A tryptophan on a β-strand was the most distinctive residue of this site, which also took in two tyrosines, several acidic side chains and the start of the chain. The target was an MD-2-related lipid-recognition domain-containing protein from Rhipicephalinae ticks, and the binder was a nanobody. All structures and binding effects here were computed, not observed in an experiment.

Target sequence: MTGEQDPTVQVTNVTIRNAKLGEKMTIDTAFKITEPLDADPVLYVSFARPDGTELQCPDYISHCELKLCEGTKIDELQLSREWHNKCPILAGDYTTHVSVRLLDMKSSEEFIGNGSVVVTFNIGNGGEIVDWVYFTVYVEE

Starting nanobody: QLQLVESGGGLVQAGGSMRLSCAASRNVASFTVGWHRQAPGKQRELVAKIWRGLTHYADSVKGRFTISRDNTKNTVYLQMNSLKVEDTAVYYCAALLIYTGVEYWGQGTQVTVSS

Here is the predicted structure of the unmutated complex.
């Protein structure tokens, strides 16, 4: 069964740039928050092949768990810039910028290689699933 | 292909406890895995689901049931405490890969709570 019927976070646009092995891919997301997030919200990022095989989290995305408030890591501070890294995250329209270094390595079972990769953003608040969004990226050689 | 096998159901007295297990034939780390139940004459309803460390519970079971997973055994558990007669149902394990819409379901296990 899919996620909640009353989503708190609504993604309105995703722009992916430089999806190429050995390069730094960027993901820019526009989204709308419809209710405040205030219970230690966390962004979980996952990378998988279309068949559901999970791929290893890139080293520099905080183990693919990013605090949305009060984070101390560089990628968390960058992610939370528009709400100043503070809760509550008020209802409103926001953008984020995430960077992923794509290694030039062959490992079809462990690494984001060339071809189709499904990226999933899952948002937790108070330990519960709030919303999710996914999109497919084609990684060039 | 993903196959799910439930176990642990049976007869239990009201106020008692029971643990259901859902064994998956492969790694399900990318899946949302959950428990659904269907009581006689009712529609199937979500009981609990888990994705990585995030959980969700139906209001009717919150505080009494706990979903957990052991990825080393590809198994998801539902610990049911303080059972009530209205918890009587067939319990199904389901795994969902949200970006394909593909759902895999187990055959179900009967839980009967007697007064």
């Amino acid at each position: 069964m899919t996620g909640e019927q009353d989503p708190t976070v609504q993604v309105t646009n995703v722009t992916i740039r430089n999806a190429k092995l050995g390069e730094k891919m960027t993901i820019d997301t526009a989204f709308k928050i419809t209710e405040p997030l205030d219970a230690d919200p966390v962004l979980y990022v996952s990378f998988a092949r279309p068949d559901g095989t999970e791929l290893q989290c890139p080293d520099y995305i905080s183990h693919c768990e990013l605090k949305l408030c009060e984070g101390t890591k560089i990628d968390e501070l960058q992610l939370s810039r528009e709400w100043h890294n503070k809760c509550p995250i008020l209802a409103g329209d926001y953008t984020t910028h995430v960077s992923v270094r794509l290694l030039d390595m062959k490992s079809s079972e462990e690494f984001i290689g060339n071809g189709s990769v499904v990226v999933t953003f899952n948002i937790g608040n108070g330990g519960e699933i709030v919303d999710w969004v996914y999109f497919t990226v084609y990684v060039e050689e | 292909q993903l196959q799910l096998v439930e176990s642990g159901g049976g007869l239990v007295q009201a106020g008692g406890s029971m643990r259901l297990s859902c064994a998956a034939s492969r790694n399900v780390a990318s899946f949302t895995v959950g428990w659904h139940r269907q009581a006689p004459g009712k529609q199937r309803e979500l009981v609990a689901k888990i994705w990585r460390g995030l959980t969700h519970y139906a209001d009717s079971v919150k505080g009494r049931f706990t979903i957990s997973r052991d990825n080393t055994k590809n198994t998801v558990y539902l610990q049911m405490n303080s059972l009530k007669v209205e918890d009587t149902a067939v319990y199904y394990c389901a795994a969902l890969l949200i970006y394909t819409g593909v759902e895999y379901w187990g055959q179900g296990t009967q839980v009967t709570v007697s007064s």

Residues are numbered sequentially along each chain, not by an antibody scheme. Every substitution was made in the nanobody and judged against the parent, meaning the best design up to that round.

## Round 1: H56K

Predicted binding with H56K improved, and this variant became the parent. The starting nanobody could not be placed reliably on the target, whereas the variant docked with K56, in CDR2, forming a salt bridge to target E4. Lysine is more dependably positive than histidine, which probably suited these acidic surroundings.

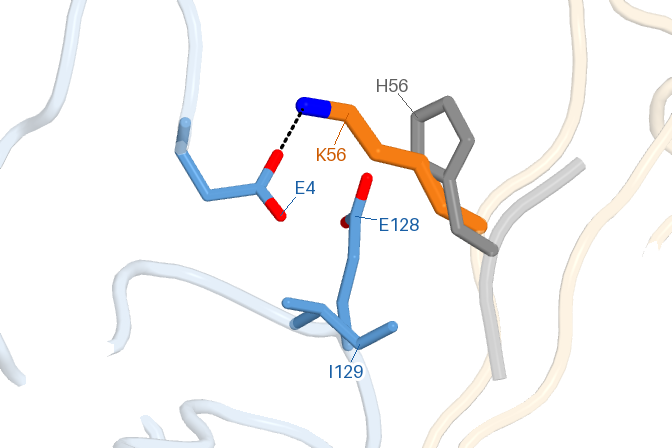
H56K, with the old side chain in gray, the new one in orange, and target E4, E128 and I129 in blue. Each close-up shows one of several predicted models, with close polar atoms joined by dashes; the description keeps to bonds found in a majority of the models.

## Round 2: I98N

Under I98N, modelled binding was preserved, and the parent stayed. Isoleucine and asparagine at this CDR3 position both rested against target W132, so that contact apparently did not require a hydrophobic side chain.

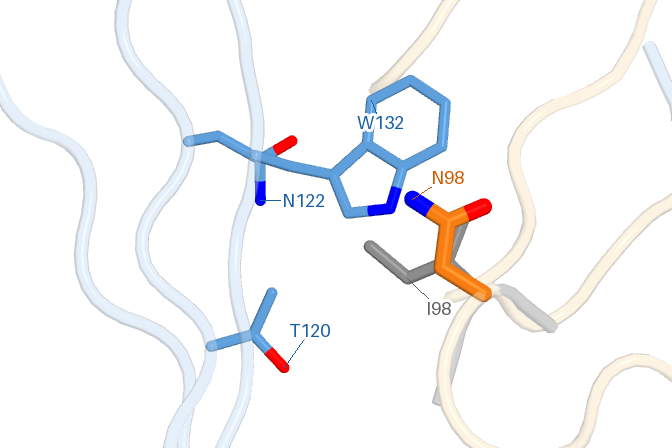
I98N beside target T120, N122 and W132.

## Round 3: L54V

Swapping in L54V gave a weaker predicted binder. The parent's L54, in CDR2, nestled against target Y44, G124, G127 and I129, but with valine the docking became uncertain. The shorter, β-branched side chain may have been unable to span that patch.

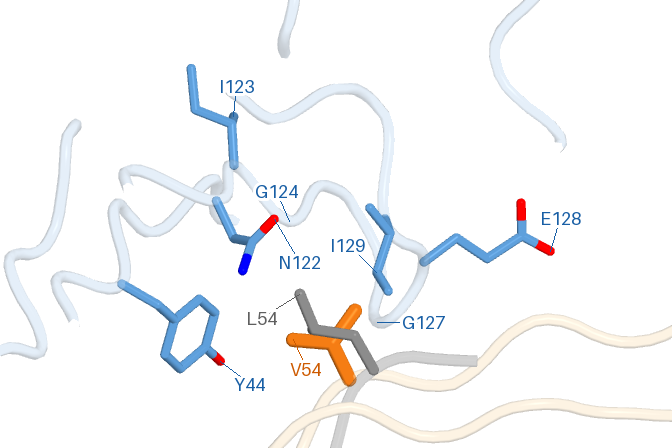
L54V among target Y44, G124, G127 and I129.

## Round 4: L54S+T55I

With L54S+T55I, the computed interaction was undermined. Serine kept only a glancing contact with target I129, and I55 lost the backbone hydrogen bonds that T55 had made to target G127 and I129.

The nanobody shifted, picking up contacts at target D51 and G52 while losing others at Y44, E4 and Y134. Losing the leucine was a plausible cause, given round 3, though the two substitutions were not separated.

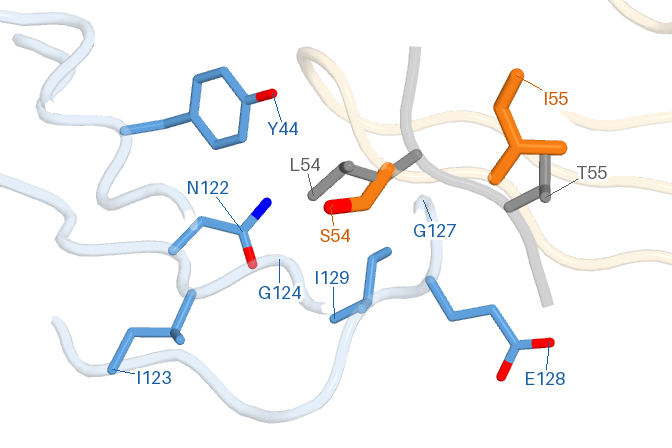
L54S+T55I with target Y44, G127 and I129.

## Round 5: F31D+K56H

After F31D+K56H, predicted binding was sharply reduced. F31, in CDR1, had made no lasting target contact, K56 had paired with target E4, and the variant had no reliable placement. Undoing round 1 while adding a negative charge probably suited this acidic site poorly.

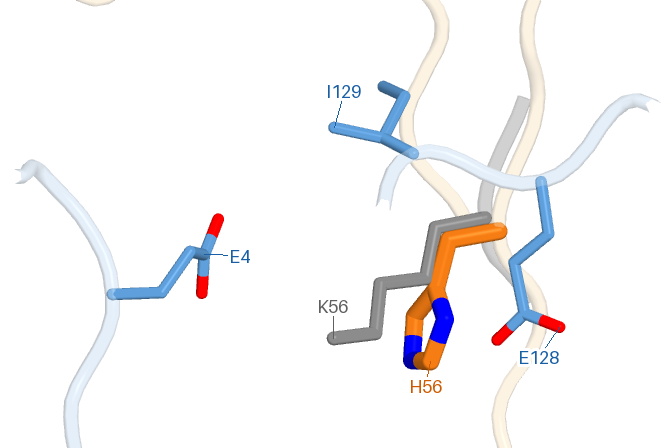
K56H near target E4, E128 and I129.

## Round 6: S30N+K49D

Put simply, S30N+K49D made the nanobody stick far less tightly in the prediction. S30, in CDR1, had only grazed target G52 and E54, while K49, in CDR2, had formed a salt bridge with target E4 and leaned on I129. No convincing complex remained. Reversing the charge beside a glutamate was the likelier culprit, although it was not tested alone.

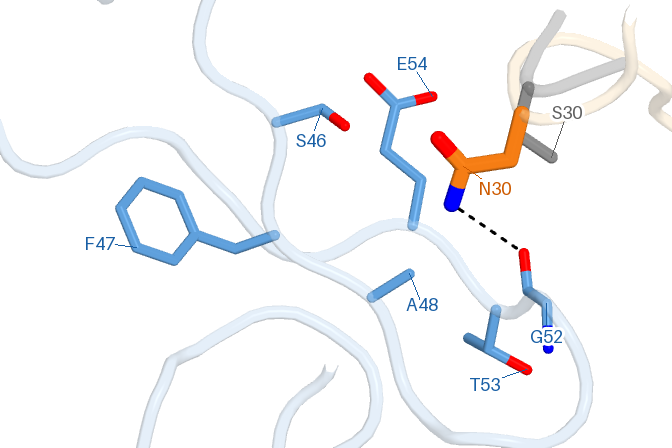
S30N near target G52, T53 and E54.

## Round 7: L54M+Y99R

Modelled binding with L54M+Y99R worsened greatly. The parent's Y99, in CDR3, had lain against target A48, V118 and Y134, with a backbone hydrogen bond to Y134, while L54 had covered the patch around target Y44. The variant found no dependable position, perhaps because two largely nonpolar contacts were disturbed at once.

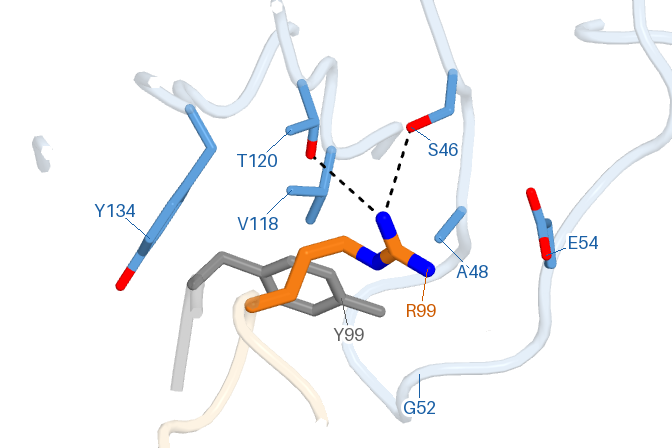
Y99R beside target A48, V118 and Y134.

## Round 8: R52E+Y99V

Under R52E+Y99V, predicted binding was impaired. R52, in CDR2, had made a hydrogen bond to target S46 and a salt bridge to E54; glutamate instead put a like charge beside E54. V99 still reached target A48 and V118 but lost Y134. Either the repulsion or the smaller side chain could have contributed.

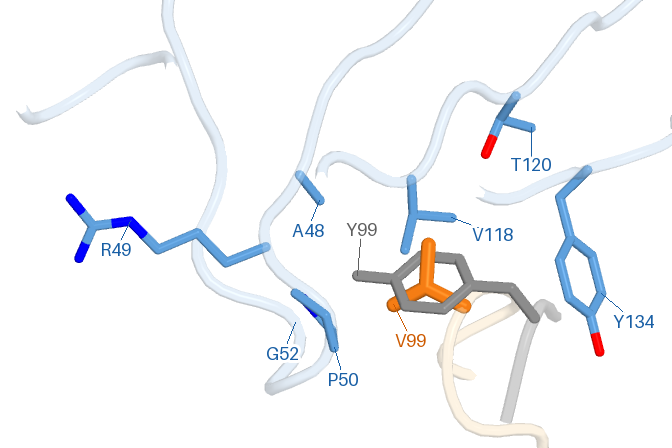
Y99V with target A48, V118 and Y134.

## Round 9: T55V+Y99H

Swapping in T55V+Y99H left a nanobody predicted to bind much like the parent, which was retained. V55 kept the hydrogen bonds to target G127 and I129, which used only backbone atoms. H99 touched target V118 and Y134 but not A48. Nanobody K49 and K56 both lost their salt bridges to target E4, so those were either dispensable or offset by something else.

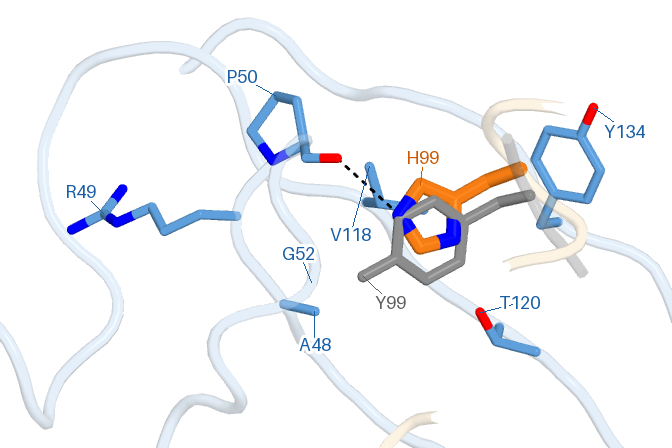
Y99H near target A48, V118 and Y134.

## Round 10: A29N+T55K

A29N+T55K weakened the modelled interaction. In CDR1, N29 turned a faint contact with target E54 into a hydrogen bond, and K55 kept the backbone pairing. Packing was added at target G52 and S46, while nanobody Y99 lost its backbone hydrogen bond to target Y134. These mostly favorable-looking changes did not readily explain the decline.

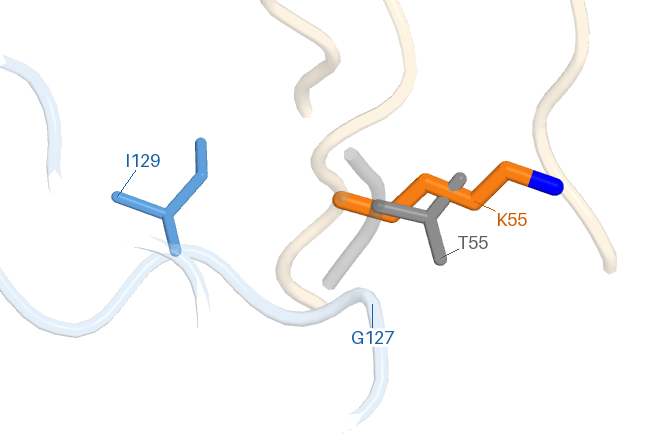
T55K alongside target G127 and I129.

## Round 11: K56S

After K56S, computed binding was reduced. Serine could not replace the salt bridge to target E4, and the docking again became unreliable. Lysine had now outperformed both serine and histidine. Since round 9 had tolerated losing the bridge, the positive charge may have mattered more than that particular pairing.

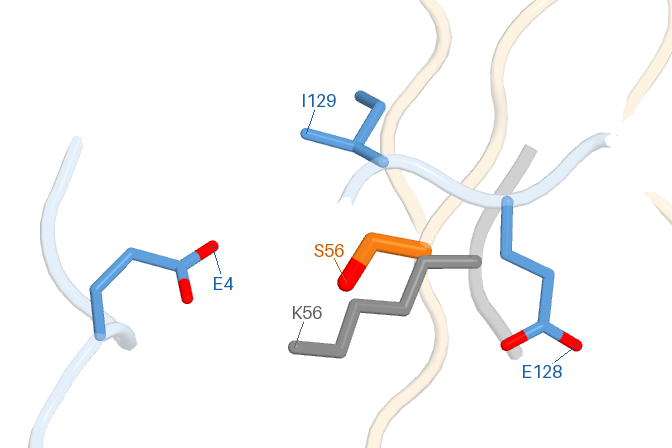
K56S beside target E4, E128 and I129.

## Round 12: I98Q+Y99H

In short, I98Q+Y99H was predicted to make the nanobody stick far more tightly, and it became the parent. Q98 kept the contact with target W132 and added a hydrogen bond to N122. H99 sat against target V118 and Y134, exchanging tyrosine's A48 contact and Y134 hydrogen bond for a bond to the backbone of target R49. Nanobody L96 also settled onto W132.

Glutamine is one methylene longer than the asparagine of round 2, which may have let its amide reach N122. The gain nevertheless belonged to the pair.

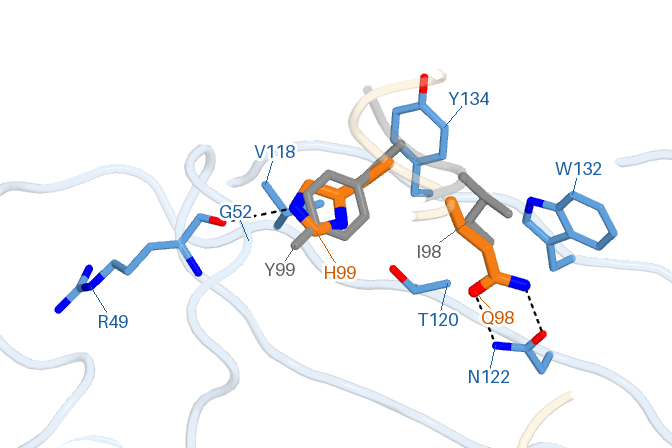
I98Q+Y99H with target R49, V118, N122, W132 and Y134.

## Round 13: Q98L

Predicted binding with Q98L worsened steeply. Leucine still lay on target W132 but could not hydrogen-bond to N122, and nanobody L96 came away from W132. This single substitution was good evidence that the glutamine amide mattered in the new parent.

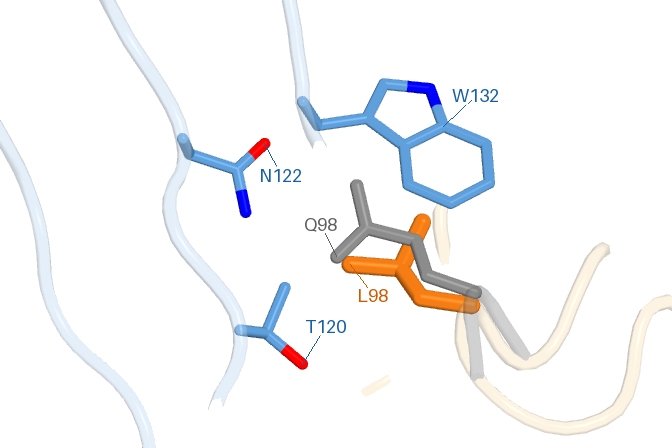
Q98L against target T120, N122 and W132.

## Round 14: K49M+L97N

Under K49M+L97N, modelled binding was improved, and both substitutions were carried forward. In this parent, K49 touched only target I129, with no salt bridge. Methionine reached target M1, I129 and W132, a nonpolar cluster that plausibly preferred an uncharged neighbor. In CDR3, N97 kept leucine's contact with target G52 and added a hydrogen bond to its backbone.

Elsewhere, packing was gained at target E54 and I129 and lost at G124 and Y134. Neither substitution could be credited alone.

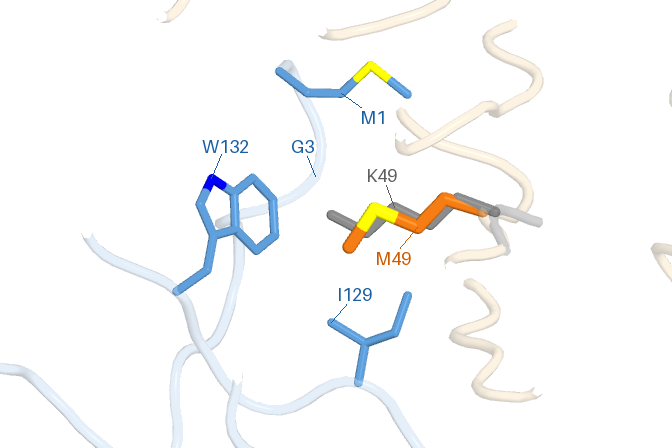
K49M among target M1, G3, I129 and W132.

## Round 15: S30G+I50L

With S30G+I50L swapped in, the nanobody was expected to bind about as well as the parent, which stayed. Glycine loosened the contact with target E54, and CDR2 position 50 only skimmed target I129 with either side chain. Nanobody K62 gained a salt bridge to target E128, while W51 lost its contact with target I129.

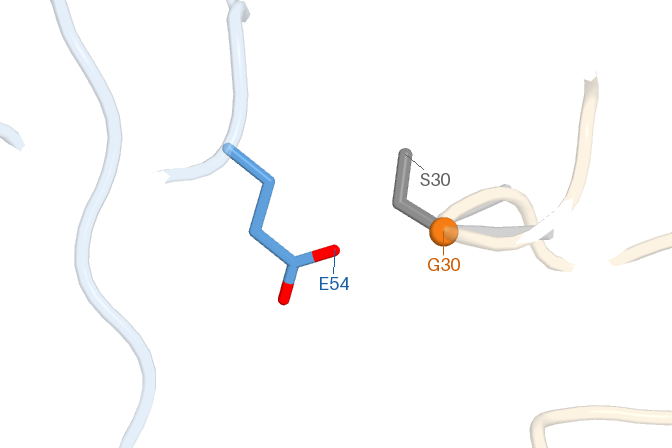
S30G next to target E54.

## Round 16: L96Y+Q98F

Owing to L96Y+Q98F, the predicted interaction was badly undermined. Y96 kept leucine's contact with target M1 but lost W132. F98 spread over target T120, N122 and W132 without glutamine's hydrogen bond. Nanobody M49 and W51 also lost target I129, and N97 lost its hydrogen bond to target G52. The missing amide echoed round 13, and two bulky rings may have crowded their neighbors.

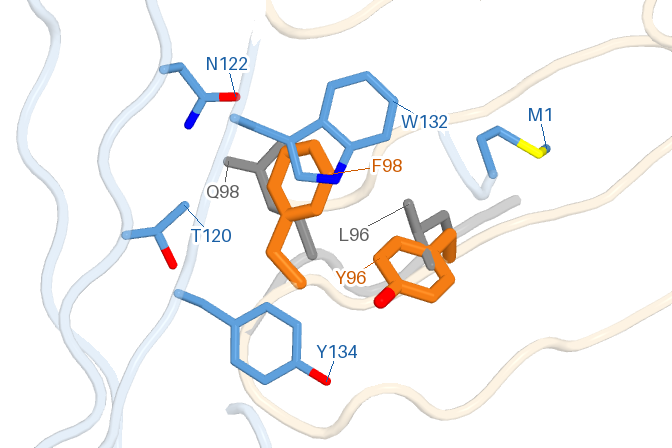
L96Y+Q98F with target M1, T120, N122 and W132.

## Round 17: G101Y

After G101Y, computed binding was essentially unchanged, and the parent was kept. Glycine at this CDR3 position had hardly reached target Y134, whereas tyrosine lay against both W132 and Y134. That gain may have been cancelled as nanobody R52 lost its salt bridge to target E54, and T100 its backbone hydrogen bond to target Y134.

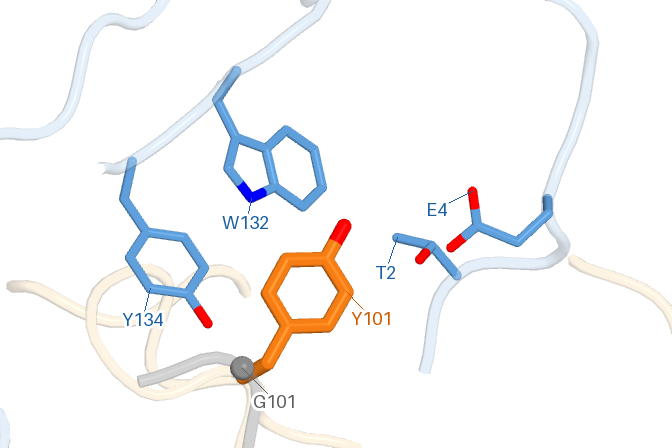
G101Y beside target W132 and Y134.

## Round 18: S30T+V102E

Put simply, S30T+V102E left the nanobody sticking about as before in the model, and neither substitution was kept. Threonine rested on target E54 as serine had, and CDR3 position 102 made no persistent contact as either valine or glutamate.

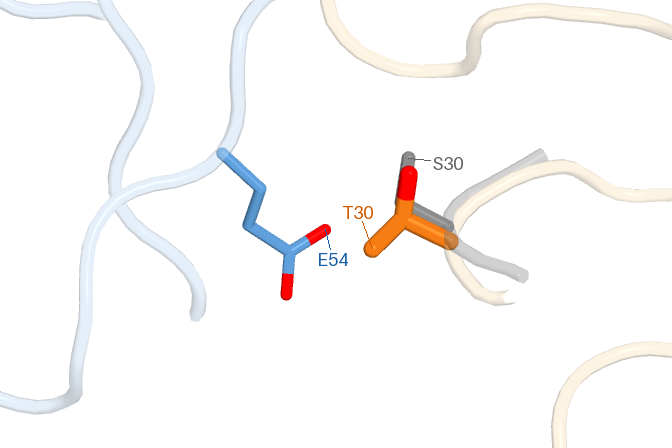
S30T alongside target E54.

## What the target wanted

The best design came from round 14 and carried K49M+H56K+L97N+I98Q+Y99H. It was predicted to bind far better than the start, with a confidently modelled interface.

Final nanobody: QLQLVESGGGLVQAGGSMRLSCAASRNVASFTVGWHRQAPGKQRELVAMIWRGLTKYADSVKGRFTISRDNTKNTVYLQMNSLKVEDTAVYYCAALNQHTGVEYWGQGTQVTVSS

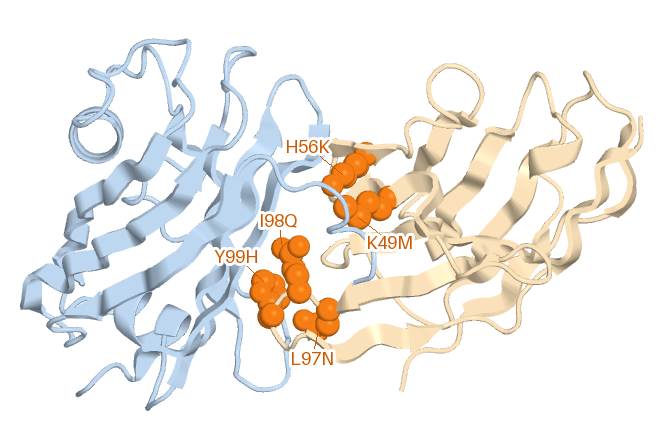
The final complex, with the target in pale blue, the nanobody in pale orange, and side chains that differ from the start as orange spheres.

In CDR3, the predictions favored polar side chains that could both pack and hydrogen-bond. The clearest case was Q98, lying on target W132 while bonding to N122. In the final model, N97 bonded to target G52 and H99 to target T120. Nonpolar L96 and, from CDR2, M49 covered target M1 and W132, while nanobody E103 bonded to the backbone of target M1 and T2.

In CDR2, the favored arrangement put W51 and L54 against target Y44 and I129, and paired the backbone of T55 with target G127 and I129. Positive charge appeared useful at R52, opposite target E54, and at K56, although that lysine held no steady contact in the final model.

The predictions argued against shortening nanobody L54, removing K56 or replacing Q98 with a hydrophobic residue. Variants with an acid at position 31, 49 or 52 also fared poorly, though each carried a second substitution. Positions 30, 50, 101 and 102 tolerated some change without benefit, and extra contacts alone did not guarantee better predicted binding.